The target was a plasmid stabilization system protein from Cytophagales.

Target sequence: MQYHFEVKEEAADEISDAFTWYEGQKEGLGVEFVNLLEGYFNRITENPLLYPIGSGEERVAVLKRFPYKVVYGIEKETIVVYAVFHTSRNPEDLER

Starting nanobody, numbered sequentially along the chain: EVQLVESGGGLVQAGGSLRLSCVASGITFDNRTLAWYRQPPGNERDWVATIFTFLTFQADSVKGRFTVSRDNAKNTLYLQMNSLEPEDTATYYCWDYNSNIWGQGTLVTVSS

The predicted pose of the binder on its target:
């Protein structure tokens, strides 16, 4: 099954902010974060139903090693990443 | 053995455009983390852009002007540079994170 893969601008901005922050903590740590995150994107692409539904029809993958989670859904033949946010942030703050 | 070769550098007037290429041998670029760095004359090497499998990031100083991309069929990493400024003058280097191998560099000179 081939799915298109899209990261919403808001999610991309959050990833960029995290990348920059981790690079500021330790050179190379931001690269580690994004590589691990993209491991989740690969698994989602291979099996979009792999991770449990969190709210409505949105699915949530919780990252190991980094305190982040990925919120995504399936819109026709496209996997859409809606948010990538720090687990200590309230998800409702990102909706609406 | 991994080898990276940059090309496409040269002299260009401010406001102009250039496209740099980095061709790899000994590896394929599929699912690798690749980056562009630059070293201005007399200064330290600065990060320009990084491309991952799904995502790309650019330094603030080049955001909106430079675009990093790859063509996996040609085993080539690109840096499209638009709206060039004299401050963009530098030797540009291609870097493969996975092997920690650098290219030899290609010189870009932007004249005012």
């Amino acid at each position: 099954m081939q799915y298109h893969f899209e990261v919403k601008e808001e999610a991309a901005d959050e990833i960029s902010d995290a990348f920059t922050w981790y690079e500021g903590q330790k050179e190379g740590l931001g690269v580690e974060f994004v590589n691990l995150l993209e491991g989740y994107f690969n698994r989602i692409t291979e099996n979009p139903l792999l991770y449990p539904i969190g709210s409505g029809e949105e699915r949530v993958a919780v990252l190991k090693r980094f305190p982040y989670k990925v919120v995504y859904g399936i819109e026709k033949e496209t996997i859409v990443v809606y948010a990538v946010f720090h687990t200590s942030r309230n998800p409702e703050d990102l909706e609406r | 053995e991994v080898q990276l070769v940059e090309s496409g550098g040269g002299l260009v007037q401010a406001g102009g455009s250039l496209r740099l290429s980095c061709v790899a041998s000994g590896i394929t670029f599929d699912n690798r983390t690749l980056a562009w760095y630059r070293q201005p004359p007399g200064n330290e090497r600065d990060w320009v852009a990084t491309i991952f499998t799904f995502l790309t990031f650019q330094a603030d100083s080049v955001k909106g002007r430079f675009t990093v991309s790859r063509d996996n069929a040609k085993n080539t990493l690109y840096l499209q540079m638009n709206s060039l400024e004299p401050e963009d003058t530098a030797t540009y280097y291609c870097w493969d994170y996975n092997s920690n191998i650098w290219g030899q560099g290609t010189l870009v000179t932007v004249s005012s």

Every structure and outcome here came from computational prediction, and none was measured at the bench.

The first candidate, F52Q/L55R, edited CDR2 and left predicted affinity about unchanged. The binder's Phe52 had lain against the target's Phe19, Val31, Val34, Asn35 and Glu38. Glutamine covered less of this surface but hydrogen-bonded to Glu38 and the Val34 backbone. Arg55 only grazed the target, giving up leucine's packing on Ile15 and Phe41 and its backbone hydrogen bond to Glu38. New polar contacts, including one from framework Tyr37 to the target's Glu23, may have offset the lost packing. The starting design remained the parent.

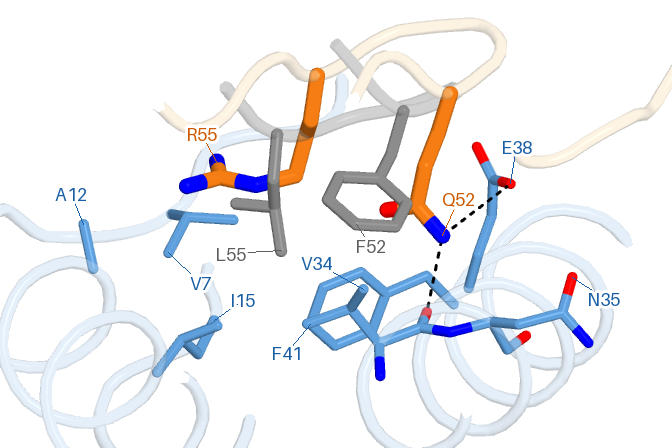
F52Q/L55R near the target's Ile15, Val34, Glu38 and Phe41, with old side chains in gray, new ones in orange and target residues in blue. The close-ups each come from a single predicted structure, whose polar contacts are dashed; the discussion ignores those that don't recur across predictions.

T33Q/L55K brought a large predicted loss. Thr33, in CDR1, had hydrogen-bonded to the target's Asn35, while Leu55 had occupied a hydrophobic patch. The candidate could not be placed reliably on the target, so its contacts were unknown. A longer side chain at 33 or a charge at 55 might have been responsible, although the previous candidate had accommodated arginine.

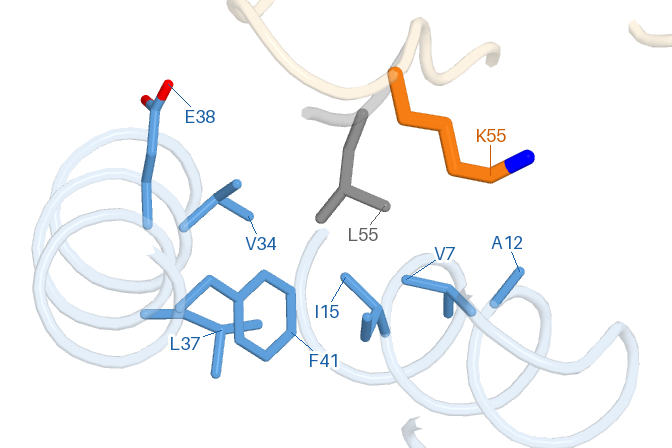
L55K near the target's Val7, Ile15, Glu38 and Phe41.

L55A/Y97F was expected to hurt greatly. Alanine kept none of Leu55's steady contacts. In CDR3, Phe97 retained tyrosine's contact with the target's Val31 and added Glu32 and Asn35. The candidate had shed both a hydrophobic side chain and a hydroxyl group, and their costs could not be separated.

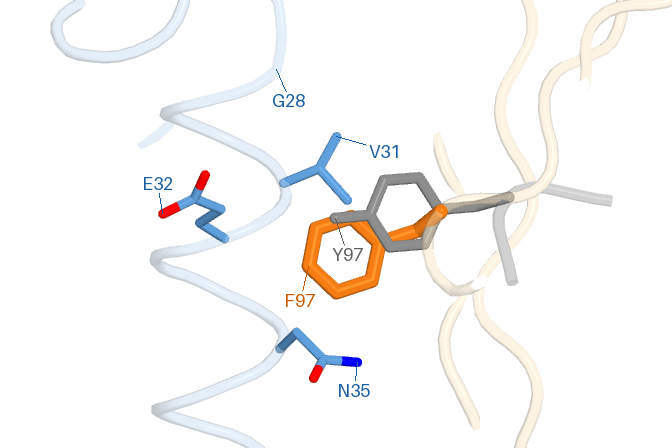
Y97F beside the target's Val31, Glu32 and Asn35.

With T53S/F57V, both in CDR2, predicted affinity decreased. Ser53 still hydrogen-bonded to the target's Glu38, and Val57 retained Ser16 and Phe19, but no longer reached Ile15 and Val34 as phenylalanine had. The binder also shifted, and its Phe54 lost both the target's Phe5 and a backbone hydrogen bond to Glu38. That wider disturbance may have mattered more than the smaller side chain.

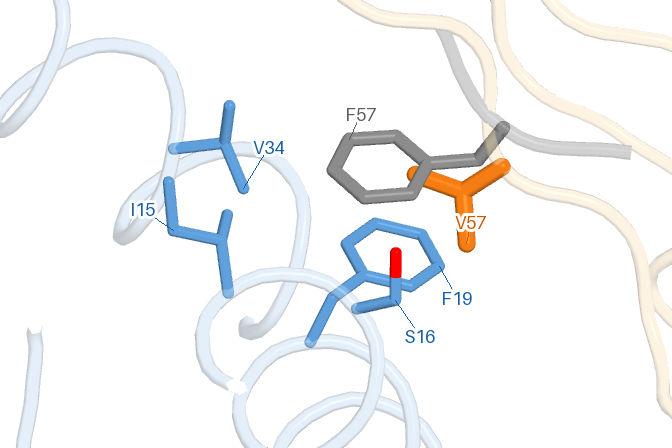
F57V beside the target's Ile15, Ser16, Phe19 and Val34.

T33S/F54M made little predicted difference and was not kept. Serine preserved the hydroxyl at 33 and its hydrogen bond to the target's Asn35. In CDR2, Met54 reproduced phenylalanine's packing on Phe5, Glu38 and Phe41 and its backbone hydrogen bond, losing only Asn42. A flexible hydrophobic chain could apparently stand in for the ring.

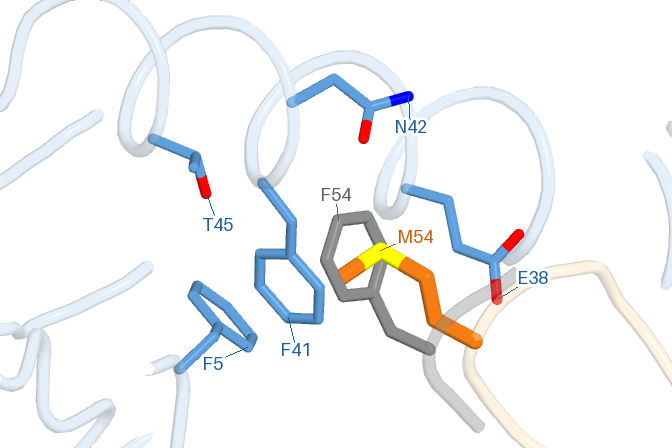
F54M beside the target's Phe5, Glu38, Phe41 and Asn42.

For L55F/Y97L, the result was a large predicted loss. Phe55 still packed against the target's Ile15 and Phe41 and added packing on Val7 and Glu38, though the backbone hydrogen bond disappeared. Leu97 scarcely reached Val31, where tyrosine had rested. Broader hydrophobic contact in CDR2 thus came with poorer coverage by CDR3, a plausible source of the loss.

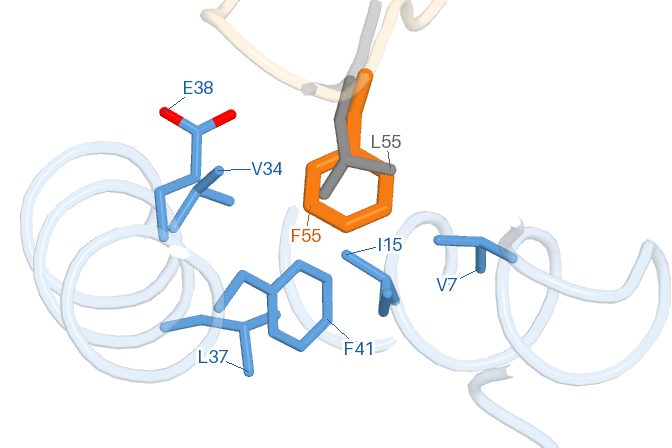
L55F among the target's Val7, Ile15, Glu38 and Phe41.

D30S/F57I gave a predicted gain and became the parent. Position 30, in CDR1, had no lasting contact as either aspartate or serine. Ile57 packed on the target's Ser16 and Phe19 and relinquished Ile15 and Val34, just as valine had in a losing candidate. The contacts therefore did not explain the gain, which might have come from isoleucine's fit or from removing a negative charge near an acidic target.

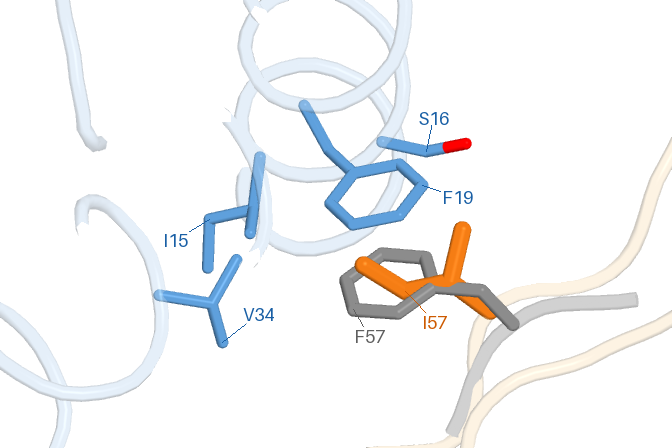
F57I beside the target's Ile15, Ser16, Phe19 and Val34.

L55K/Y97F sharply decreased predicted affinity. In the new parent, Leu55 packed on the target's Val7 and Ile15 and bonded to Glu38 through its backbone, while Tyr97 lay on Val31. The candidate had no dependable pose. Lysine's charge would be costly to bury among those hydrophobic residues, but each edit had already appeared in a large loss, so neither could be singled out.

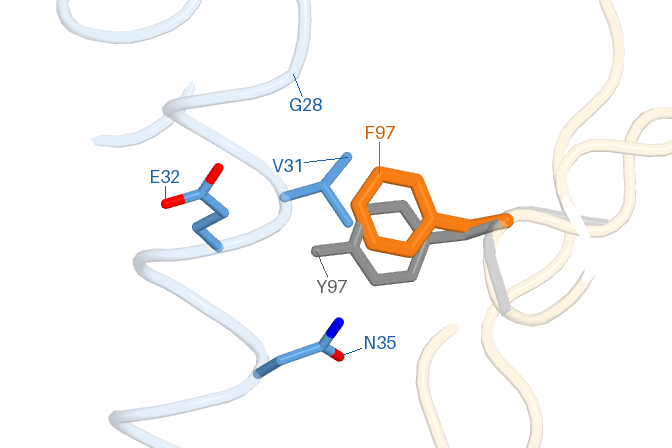
Y97F, laid onto the parent's pose, near the target's Val31, Glu32 and Asn35.

T50N/Y97V was expected to hurt. In CDR2, Asn50 packed against the target's Phe19, which threonine had only brushed. Val97, however, lost tyrosine's contact with Val31 and made no steady replacement. A short, branched side chain probably could not span the distance from CDR3 to the target helix.

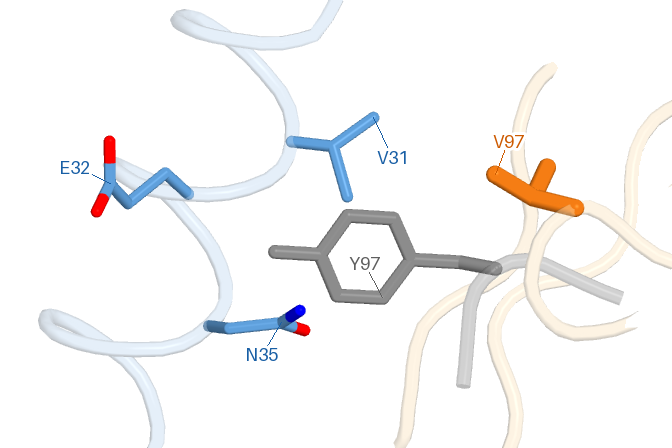
Y97V near the target's Val31, Glu32 and Asn35.

With T53G/Q58Y, predicted affinity increased, and both CDR2 edits were carried forward. Gly53 gave up threonine's backbone hydrogen bond to the target's Glu38, and position 58 had no persistent contact before or after. The binder nevertheless moved. Its Phe52 withdrew from Phe19, Val31 and Asn35, while Thr33 packed on Asn35 and framework Tyr37 packed against and hydrogen-bonded to Glu23. Glycine's backbone freedom may have allowed this new seating, although its contribution was not isolated from that of Tyr58.

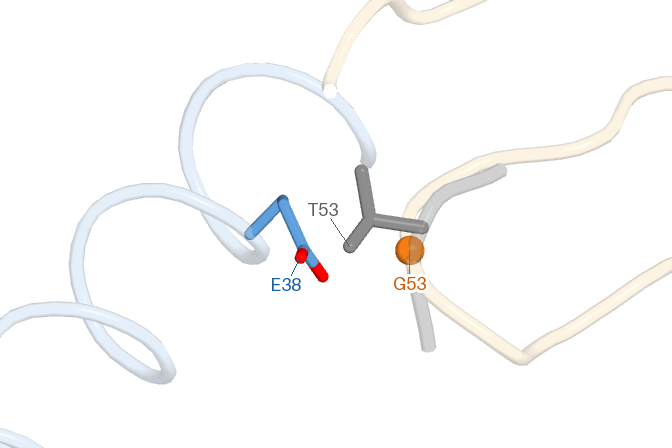
T53G beside the target's Glu38.

F54L/L55F was predicted to be roughly neutral, and the parent stayed. Leu54 lost phenylalanine's contact with the target's Phe5. Phe55 picked it up while keeping the contacts that leucine had made with Val7 and Phe41. Moving the ring along by one residue seemed to leave the same hydrophobic patch covered.

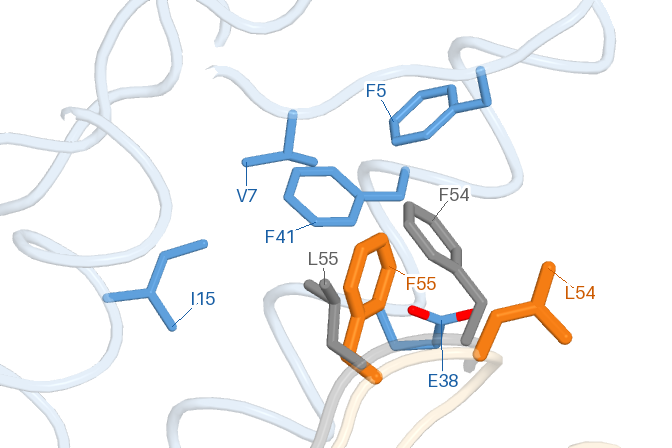
F54L/L55F near the target's Phe5, Val7 and Phe41.

G53F/L55W produced a large predicted loss. Where glycine had only skimmed the target's Glu38, Phe53 packed on Phe5, Glu38 and Phe41 and restored the backbone hydrogen bond. Trp55 added Ile15 to leucine's Val7 and Phe41. These richer contacts did not account for the outcome. Two bulky rings alongside Phe54 may have crowded the loop, or it may have needed glycine's flexibility.

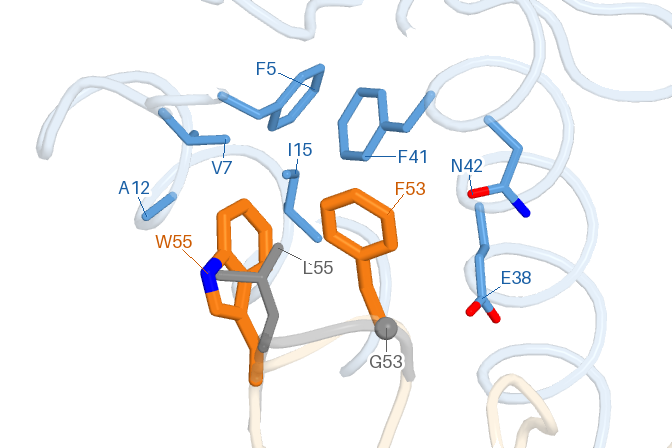
G53F/L55W near the target's Phe5, Val7, Ile15, Glu38 and Phe41.

F29I/L55F left predicted affinity essentially level and was not adopted. Position 29, in CDR1, made no steady contact in either form. Phe55 again added the target's Phe5 to Val7 and Phe41. This second neutral result suggested that the patch accepted phenylalanine without rewarding its extra surface.

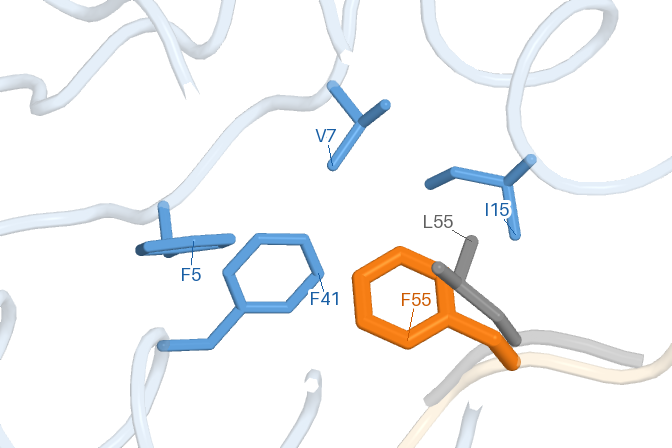
L55F beside the target's Phe5, Val7 and Phe41.

R32N/N100D was expected to help and became the parent. Neither position 32 in CDR1 nor position 100 in CDR3 made steady contact with the target, before or after, so direct contacts offered no explanation. The edits made the binder more negative and may have altered how its loops were held. In this design the binder's Tyr97 lay across the target's Val31, Glu32 and Asn35, and its Asn98 hydrogen-bonded to Asn35.

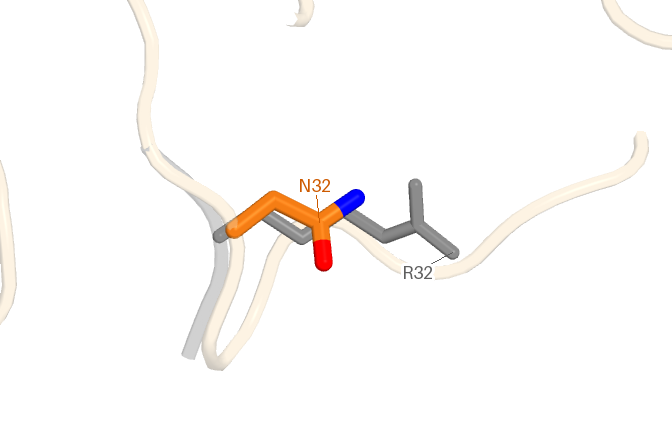
R32N, with no target residue close enough to be drawn.

Predicted affinity fell steeply with L55I/I57W. In the parent, Leu55 rested on the target's Val7, and Ile57 on Ser16 and Phe19. No reliable arrangement of the new complex emerged. Tryptophan may have been too large to sit against the helix, or isoleucine, which branches next to the backbone, may have distorted CDR2.

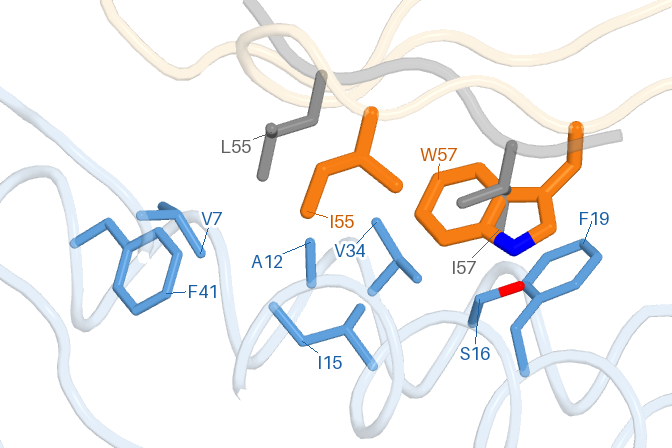
L55I/I57W near the target's Val7, Ile15, Ser16 and Phe19.

L55I/N98D also carried a large predicted loss. Ile55 contacted the target's Phe41 in place of Val7. In CDR3, Asp98 lost asparagine's hydrogen bond to Asn35 and made only glancing contact. Aspartate lacks the amide hydrogen-bond donor and would bring a negative charge toward a helix bearing Glu32 and Glu38. Still, isoleucine at 55 had now featured in two large losses and could have shared the responsibility.

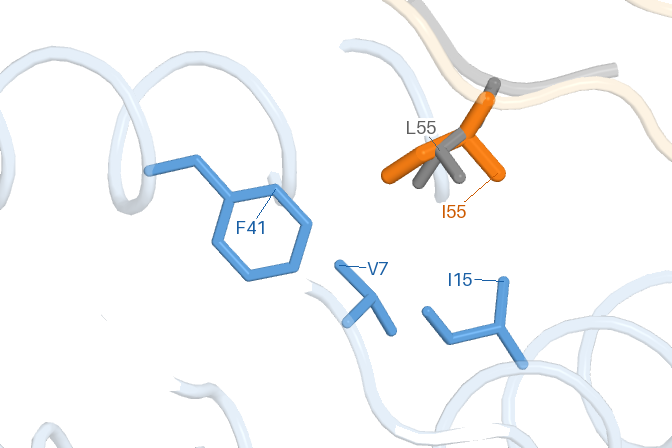
L55I near the target's Val7, Ile15 and Phe41.

L55F/Y97M was expected to hurt substantially. Phe55 extended leucine's contact with the target's Val7 to Phe5 and Phe41, and Met97 touched the same Val31, Glu32 and Asn35 as tyrosine. Contacts alone did not explain the loss. Because L55F had appeared in two neutral candidates on the preceding parent, the likelier cause was at 97, where methionine offered reach without tyrosine's flat ring or hydroxyl.

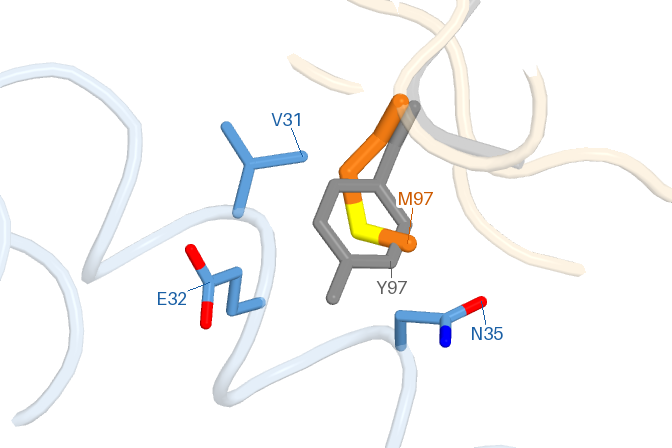
Y97M beside the target's Val31, Glu32 and Asn35.

T33S/F52M led to a large predicted loss. Ser33 kept threonine's packing and hydrogen bond with the target's Asn35, and Met52 kept phenylalanine's contact with Val34. Elsewhere, the binder's Phe54 gained packing on Glu38, Phe41 and Asn42, but its Asn98 lost the hydrogen bond to Asn35. That broken bond may have contributed. The cause remained uncertain, since earlier neutral candidates had included both serine at 33 and a nonaromatic residue at 52.

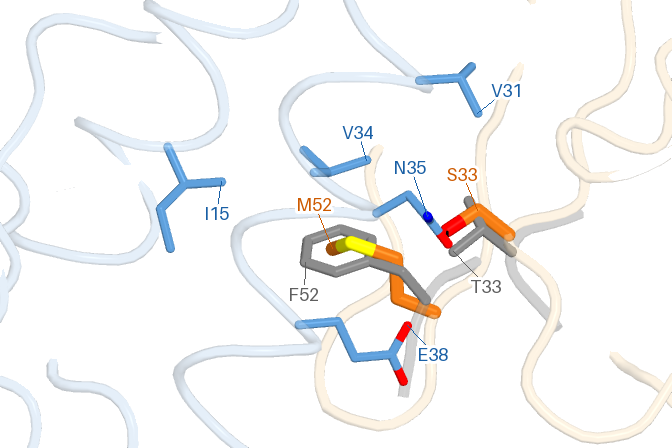
T33S/F52M near the target's Val31, Val34, Asn35 and Glu38.

The best design carried D30S/R32N/T53G/F57I/Q58Y/N100D. It had a confidently modelled interface and a large predicted gain over the start.

Final sequence: EVQLVESGGGLVQAGGSLRLSCVASGITFSNNTLAWYRQPPGNERDWVATIFGFLTIYADSVKGRFTVSRDNAKNTLYLQMNSLEPEDTATYYCWDYNSDIWGQGTLVTVSS

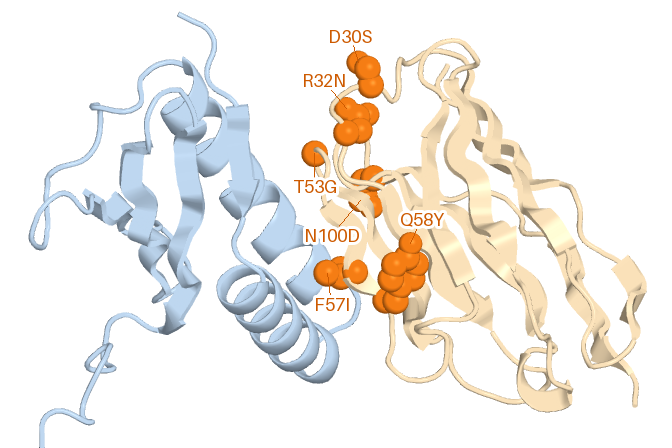
The final complex, with the target in pale blue, the binder in pale orange and side chains that differ from the start as orange spheres.

Taken together, the predictions favored hydrophobic cover from CDR2: Phe54 and Leu55 on the target's strand residues Phe5 and Val7, Phe52 on Val34, and the medium-sized Ile57 on Ser16 and Phe19. They favored polar partners for the target's Asn35, supplied by Thr33 and Asn98, and an aromatic surface over Val31, supplied by Trp95 and Tyr97. Every candidate that replaced Tyr97 was a predicted loss, though each had a second edit. The framework completed the modelled interface, with Trp47 on the target's Phe19 and Glu23, Tyr37 hydrogen-bonded to Glu23 and the Gly28 backbone, and Arg45 in a salt bridge with Glu27.

The predictions also favored keeping glycine at 53 and leucine at 55, with phenylalanine a tolerated alternative at the latter. They weighed against candidates with alanine, lysine or isoleucine at 55, tryptophan at 55 or 57, phenylalanine at 53, methionine at 52 or aspartate at 98, all judged within paired edits. Added contact was no guide by itself: the predicted gains came with smaller side chains at the interface and with edits at positions that made no steady contact with the target.